Client: My target is the transcription regulator PadR N-terminal domain-containing protein from Acidobacteriota.

Target sequence: MTGRRLLGGFESLLLLAVVRLREGAYGLSIRQELLDRAHRDVASGAIYTALERLERKGFVESWLGEPTAERGGRAKRFYRVTAAGLRAFNDAQRAVQGLSTGLNMKEGKGHA

Starting nanobody, numbered sequentially along the chain: EVQLQASGGGLVQAGGSLRLSCAASRSIAGIHNMGWYRQAPGKQRELVASINKFGNAVYPDSVKGRFAISRDNAENTVYLQMNSLKPEDTAVYYCNTLDRDNRAFWGQGTQVTVSS

The predicted pose of the binder on its target:
Amino acid sequence: MTGRRLLGGFESLLLLAVVRLREGAYGLSIRQELLDRAHRDVASGAIYTALERLERKGFVESWLGEPTAERGGRAKRFYRVTAAGLRAFNDAQRAVQGLSTGLNMKEGKGHA
Amino acid sequence: EVQLQASGGGLVQAGGSLRLSCAASRSIAGIHNMGWYRQAPGKQRELVASINKFGNAVYPDSVKGRFAISRDNAENTVYLQMNSLKPEDTAVYYCNTLDRDNRAFWGQGTQVTVSS
């Protein structure tokens, strides 16, 4: 079943957001992190869909939040990046770096 | 609303094993996470194991390697296999899940007592 595939750009950003949030990564905090640091306003549904796909691949794992947080209220599902997820991220970054070597991709250059 | 029924607790000697069951009143196939927590007298409830709908499990260091959570969607049941039990594992064990709106539901607890 498994073909060797690189993470997509959004998946890579999502893994980074989860890593940055440490033990505080859940839907709303992940959305806020993407907005604040990546300047991406991503709908919660898209975040959950991508997280589920990453979980299926074994790149993230999840658990229910503090059991006494809210009775009858909403509980948080927390996420963490696995060792496999970190490797997948690094593989994708290595591929990008390999193709970028020797290129100038900076905006605003190029008048004489 | 999901009804959860935890069972399988009891008295066991240190080094022994127990298997806990958590039966759900309806299909668990669409439930993303199910978990086991425990609470010893005078302590806060703590995570023991969590399993997602893909079969991936998460454990704290205190039980990793000794406890195994599993999920049987056909039987609407989640299990906790507890091996190499220690007196410090003595607690009331609870199972839980979230519904579609991320509301937490808890089963009644089952007592596990590990004698030295």

Consultant: All structures and binding outcomes here are computed predictions, not laboratory measurements.

Client: For the first step, does mutating the binder with S50->R, L98->F and N102->Y improve predicted affinity?

Consultant: No, predicted affinity drops. These mutations put larger side chains into CDR2 at position 50 and CDR3 at 98 and 102. Neither the starting design nor the variant has a reliable placement on the target, so contacts cannot explain the drop. The starting design remains the baseline.

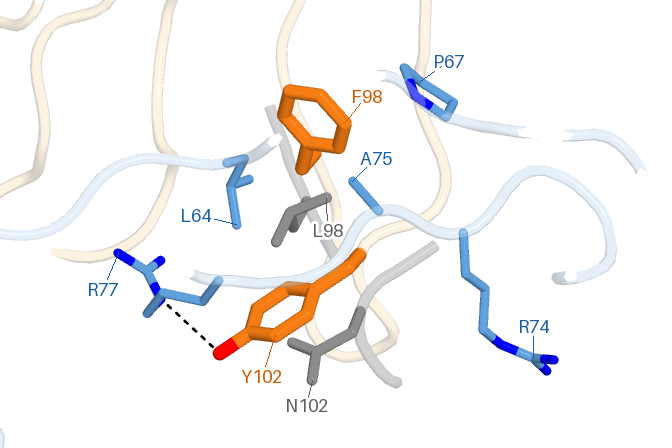
Binder mutations N102->Y and L98->F with target L64, P67, R74, A75 and R77, showing old side chains in gray, new ones in orange and target residues in blue. Only one of the repeated predictions is pictured each time, with dashes for its possible hydrogen bonds; some don't hold up in repeat predictions, and the text doesn't count them.

Client: How would you label L98->F with N102->V: beneficial, detrimental or neutral?

Consultant: Detrimental to predicted binding. CDR3 gains an aromatic ring and trades a polar amide for a branched hydrophobic group, but the binding position stays uncertain. L98->F is common to both steps, though without a variant carrying it alone I cannot blame it.

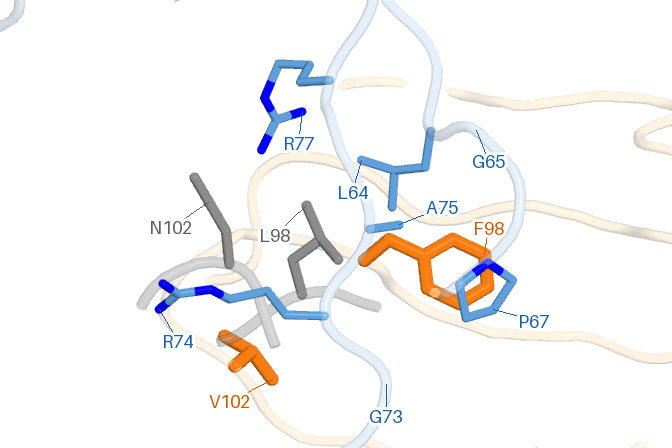
Binder mutations L98->F and N102->V with target L64, P67, R74, A75 and R77.

Client: True or false: the N33->D, A57->H variant is predicted to bind less tightly than the baseline.

Consultant: True, it is expected to bind less tightly. Aspartate adds a negative charge to CDR1, and histidine replaces a small methyl group in CDR2. Neither has a dependable partner on the target, so the cause is open.

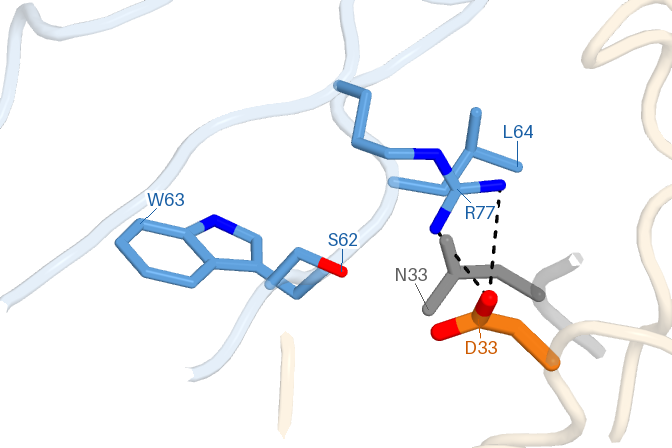
Binder mutation N33->D with target S62, W63, L64 and R77.

Client: A quick check on V58->M with L98->V: gain, loss or wash?

Consultant: A predicted loss. Both positions stay hydrophobic, with a longer side chain in CDR2 and a shorter one in CDR3. The docking is again too uncertain to say which change matters.

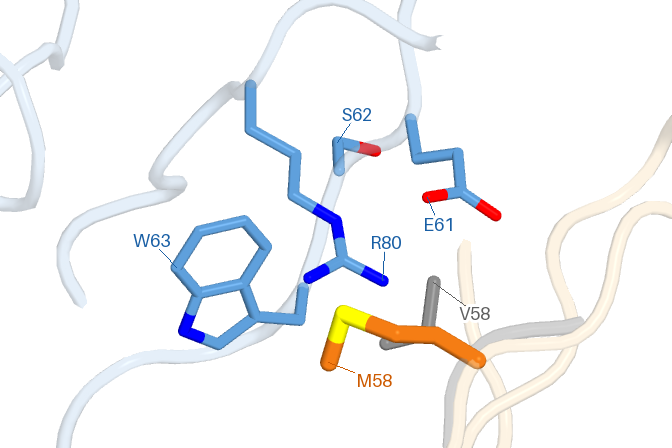
Binder mutation V58->M with target E61, S62, W63 and R80.

Client: With N33->Y, N96->Q and T97->V, does the nanobody bind more tightly or more loosely?

Consultant: More loosely, by prediction. CDR1 gets a bulky ring, while the start of CDR3 gets a longer amide and loses a hydroxyl. No trustworthy interface emerges to interpret, and the baseline stands.

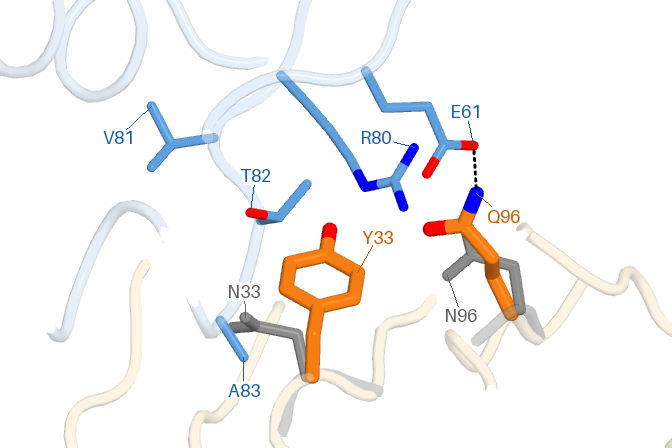
Binder mutations N33->Y and N96->Q with target E61, R80, V81, T82 and A83, with the old binder overlaid on the new pose.

Client: Does combining N33->D, F54->P and A57->I improve affinity?

Consultant: No, computed affinity falls. The CDR1 aspartate now comes with a backbone-restricting proline and a larger hydrophobic residue in CDR2. That could reshape the loop, but with no settled binding position this is conjecture.

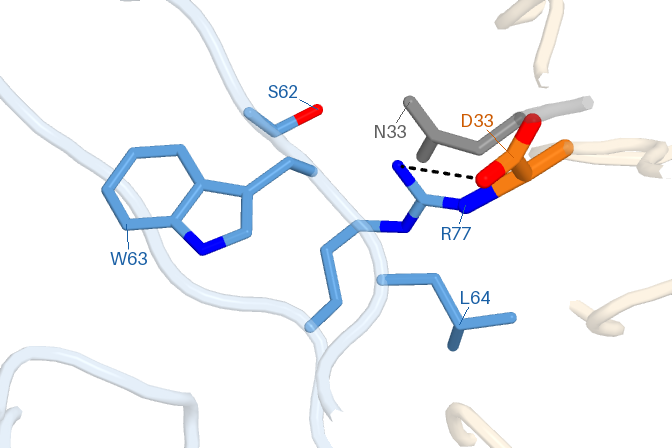
Binder mutation N33->D with target S62, W63, L64 and R77.

Client: Which label fits S50->F with D101->V: beneficial, detrimental or neutral?

Consultant: Detrimental, in the prediction. A small polar residue in CDR2 and an acidic one in CDR3 both become hydrophobic. Such groups generally need a matching surface to bury against, and none is reliably identified here.

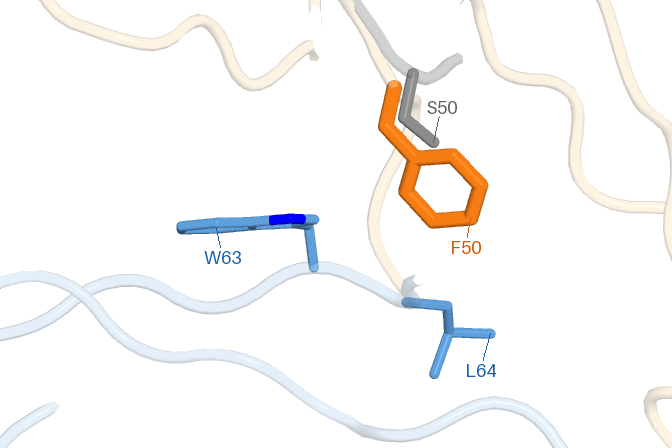
Binder mutation S50->F with target W63 and L64, with the old binder overlaid on the new pose.

Client: True or false: K53->H, D101->E and N102->Y together loosen binding.

Consultant: True, modelled binding is weaker. CDR2 loses most of a positive charge, while CDR3 gains a longer acid and an aromatic ring. The placement remains unresolved and offers no explanation, so the starting design is still the baseline.

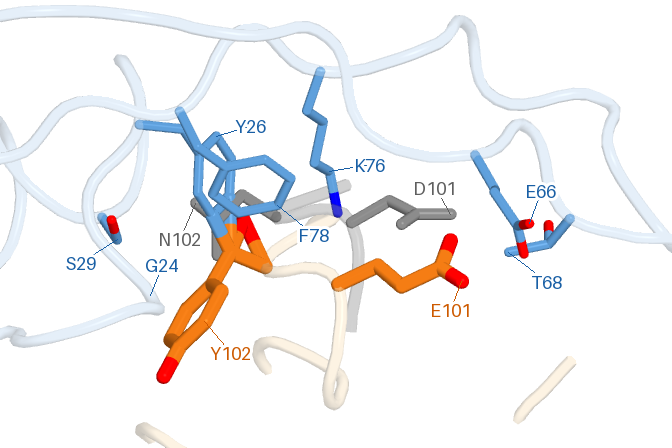
Binder mutations N102->Y and D101->E with target Y26, E66, T68, K76 and F78, with the old binder overlaid on the new pose.

Client: What about D99->L with R103->H: gain, loss or wash?

Consultant: A large predicted gain, and the nanobody now has a well-defined place on the target. In CDR3, L99 hydrogen-bonds through its backbone to target R77, and H103 rests against target R74.

A backbone bond does not require leucine, so the contacts only partly explain the gain. Removing the aspartate may let the loop adopt a more suitable shape, but this step cannot separate the mutations. Both go into the new baseline.

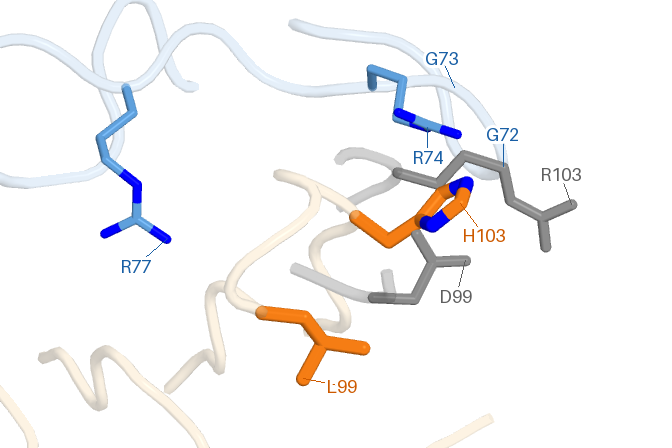
Binder mutations R103->H and D99->L with target G72, G73, R74 and R77.

Client: On that baseline, do S50->W and R100->H make binding tighter or looser?

Consultant: Much looser, as predicted, and the defined pose is lost. In the baseline, binder S50 only grazes target S62 and W63, while binder R100 forms a salt bridge with target E52. Tryptophan may be too large for that spot, and histidine is shorter than arginine and mostly uncharged. Either could account for the loss.

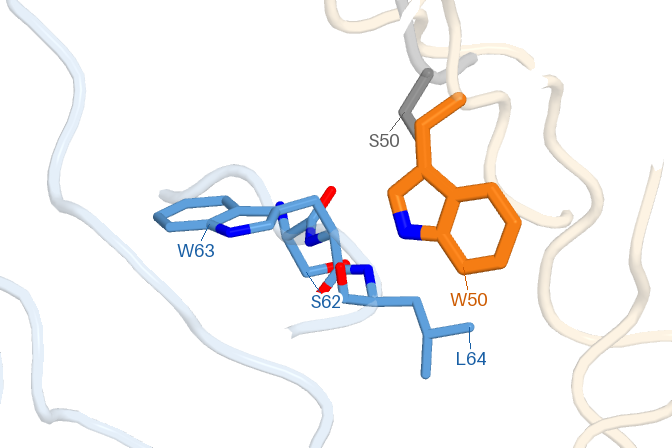
Binder mutation S50->W with target S62, W63 and L64.

Client: Does N102->R with A104->P improve affinity?

Consultant: No, predicted affinity drops sharply, and the placement becomes unreliable. Binder N102 has a backbone-to-backbone hydrogen bond with target A75 and a hydrogen bond to target R77, while binder A104 brushes target L64, G73 and A75. Arginine might be repelled by target R77, or proline might distort the stretch of CDR3 that pairs with the target's backbone.

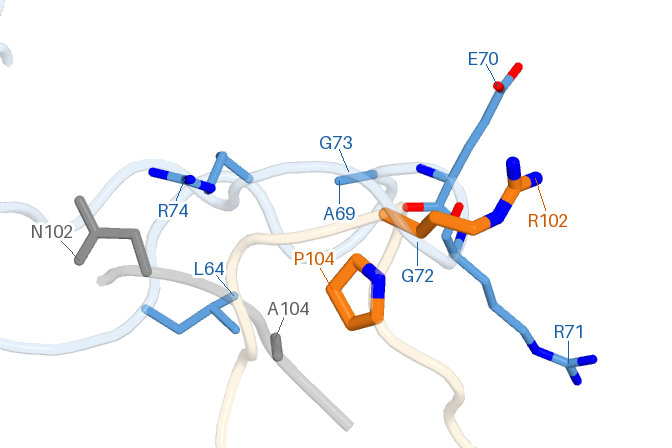
Binder mutations N102->R and A104->P with target L64, G72, G73 and R74, with the variant overlaid on the earlier design's pose.

Client: Give me a label for F54->Y, N56->I and N102->L: beneficial, detrimental or neutral?

Consultant: Beneficial to predicted binding. In CDR2, Y54 keeps the phenylalanine's packing against the target's helical residues E52, E55 and R56, and adds a hydrogen bond to target E52, as its hydroxyl allows. Binder I56 gives up the asparagine's hydrogen bond to the backbone of target E55 and instead lies against target G58 and E61.

In CDR3, L102 keeps the backbone pairing with target A75 but exchanges the hydrogen bond to target R77 for packing against target R74 and R77. Arginine's hydrocarbon stem can make a good partner for leucine. Binder N33 also gains a hydrogen bond to target S62, and binder S50 gains one to that residue's backbone. The mutations share the credit, and all are carried forward.

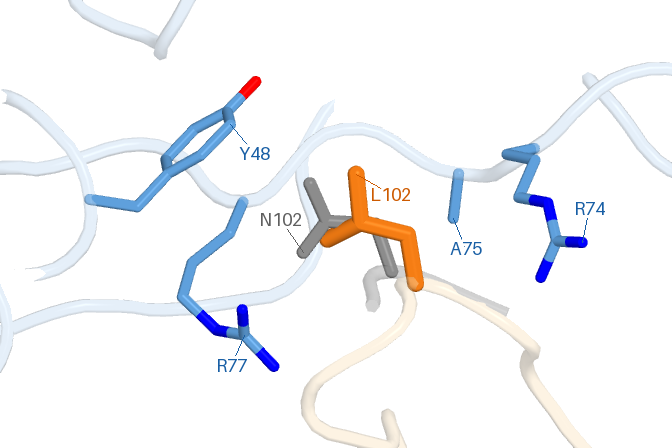
Binder mutation N102->L with target Y48, R74, A75 and R77.

Client: True or false: N52->S, I56->N and R100->E give weaker binding than this baseline.

Consultant: True, far weaker in the prediction, with no dependable pose. Serine may be too short to keep binder N52's hydrogen bond to target E55. Glutamate at binder position 100 puts a negative charge where arginine pairs with the negative target E52. Reverting binder I56 risks its packing on target G58 and E61, but an earlier baseline docks well with asparagine there, so I suspect the other mutations more.

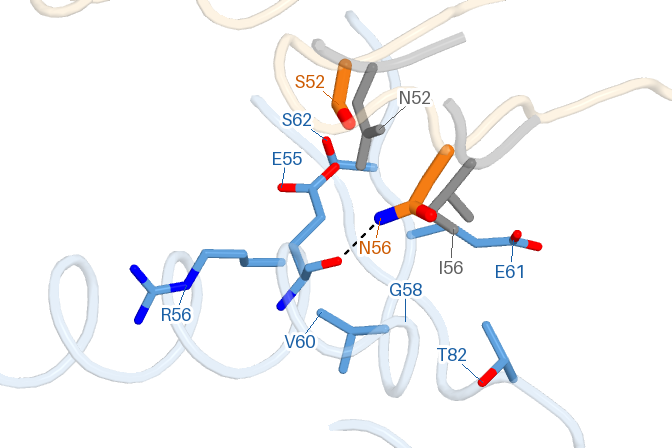
Binder mutations I56->N and N52->S with target E55, R56, G58, V60 and E61.

Client: Now I56->W, L98->Y and R100->W: gain, loss or wash?

Consultant: A large predicted loss, and the docking becomes uncertain. In the baseline, binder I56 sits against target G58 and E61, while binder L98 packs against target L64 and R77 and makes a backbone hydrogen bond to R77. Bigger rings may crowd both sites. Tryptophan also cannot replace binder R100's salt bridge to target E52. Each replacement of R100 so far accompanies a steep decline, which suggests the bridge matters, though other mutations always come with it.

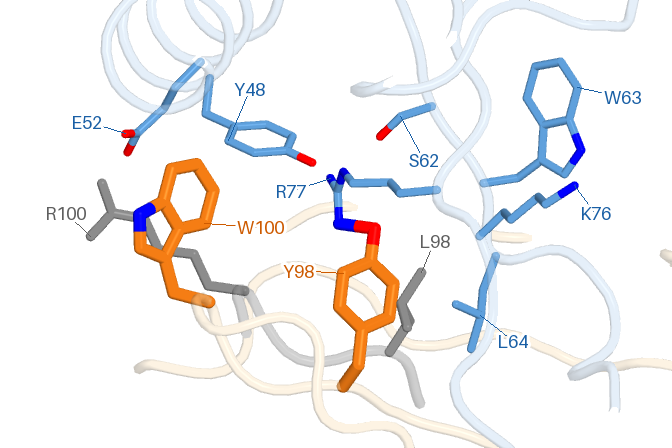
Binder mutations L98->Y and R100->W with target Y48, E52, L64 and R77.

Client: Is the N33->T, N96->R variant a tighter or looser binder?

Consultant: Far looser, according to the prediction, and it has no convincing placement. Binder N33 hydrogen-bonds to target R77 and to both the side chain and backbone of target S62, a network that the shorter threonine may not reproduce. Binder N96 only skims target L64, and a long, charged arginine may fit poorly beside that hydrophobic residue. The baseline is unchanged.

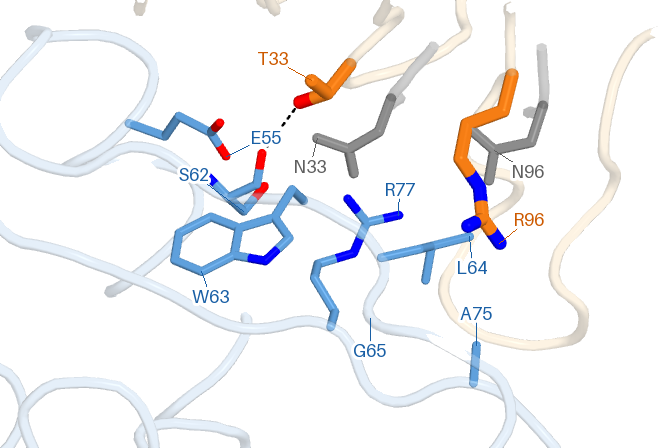
Binder mutations N33->T and N96->R with target S62, W63, L64 and R77.

Client: Does A29->P with H103->R improve affinity?

Consultant: Yes, predicted affinity improves, and this becomes the baseline. Position 29 in CDR1 has no persistent target contact before or after, though proline might stiffen the loop. Binder H103 only lightly meets target R74 by this stage, whereas R103 packs against it. That brings positive charges together, but arginines can stack despite their charge. The contacts do not settle which mutation helps.

Since R103 is the starting residue, histidine is evidently not needed here, which hints that D99->L drives the earlier gain.

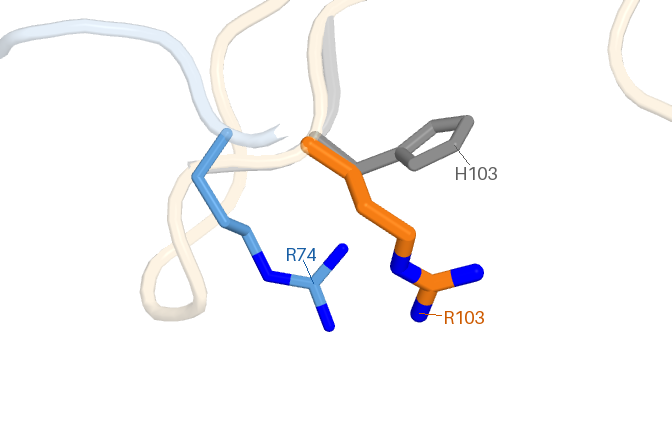
Binder mutation H103->R with target R74.

Client: And your label for L98->V with L99->W: beneficial, detrimental or neutral?

Consultant: Strongly detrimental to predicted binding, with the pose no longer secure. Valine may not reach target L64 and R77 as binder L98 does. Tryptophan could in principle keep binder L99's backbone hydrogen bond to target R77, but its bulk may displace the loop. Neither mutation is kept.

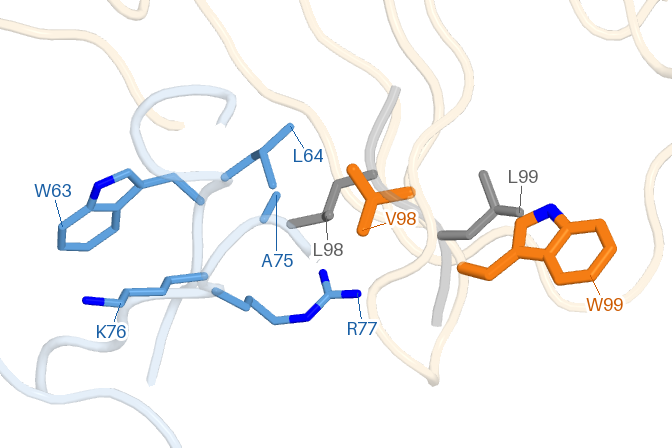
Binder mutations L98->V and L99->W with target W63, L64, A75, K76 and R77.

Client: Which design comes out best overall?

Consultant: The one carrying A29->P, F54->Y, N56->I, D99->L and N102->L. It has a well-defined modelled interface and is predicted to bind far better than the starting nanobody.

Its sequence is: EVQLQASGGGLVQAGGSLRLSCAASRSIPGIHNMGWYRQAPGKQRELVASINKYGIAVYPDSVKGRFAISRDNAENTVYLQMNSLKPEDTAVYYCNTLLRDLRAFWGQGTQVTVSS

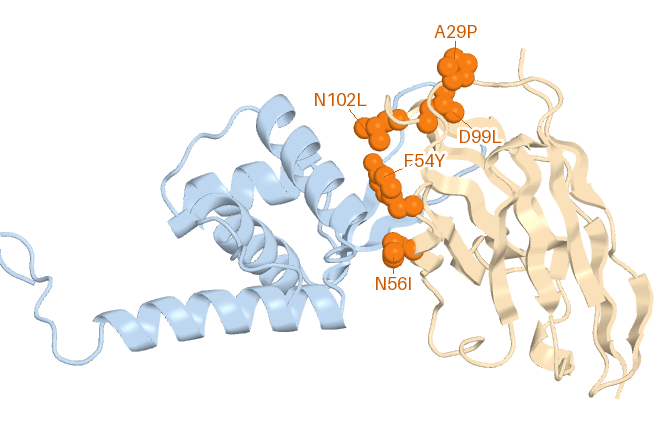
The whole final complex, with the target in pale blue, the binder in pale orange and side chains that differ from the start as orange spheres.

Client: So what does this target want from a binder?

Consultant: At the target's acidic helix face, E52 and E55, the predictions favor positive charges and hydrogen-bond donors. Binder K53 and R100 form salt bridges with target E52, binder H32 and N52 hydrogen-bond to target E55, and binder Y54 supplies both a ring and a hydroxyl.

Along the target strand from E61 to L64 and on to P67, they favor mostly hydrophobic packing, from binder I56, V58 and L98 and framework residues Y37, R45, L47 and W106. Compact polar residues fit alongside, with binder N33 bonding to target S62 and binder S50 against target W63.

Around target R74 to R77, they favor a CDR3 that offers backbone hydrogen bonds from positions 99, 101 and 102, with leucines at 99 and 102 and packing from R103.

They lean against removing the positive charge at binder position 100, replacing N33 or N52, changing the size of L98, putting bulky rings at 50, 56 or 99, and introducing arginine at 96 or 102 or proline at 104. Every step combines mutations, so these are inferred preferences that no variant isolates.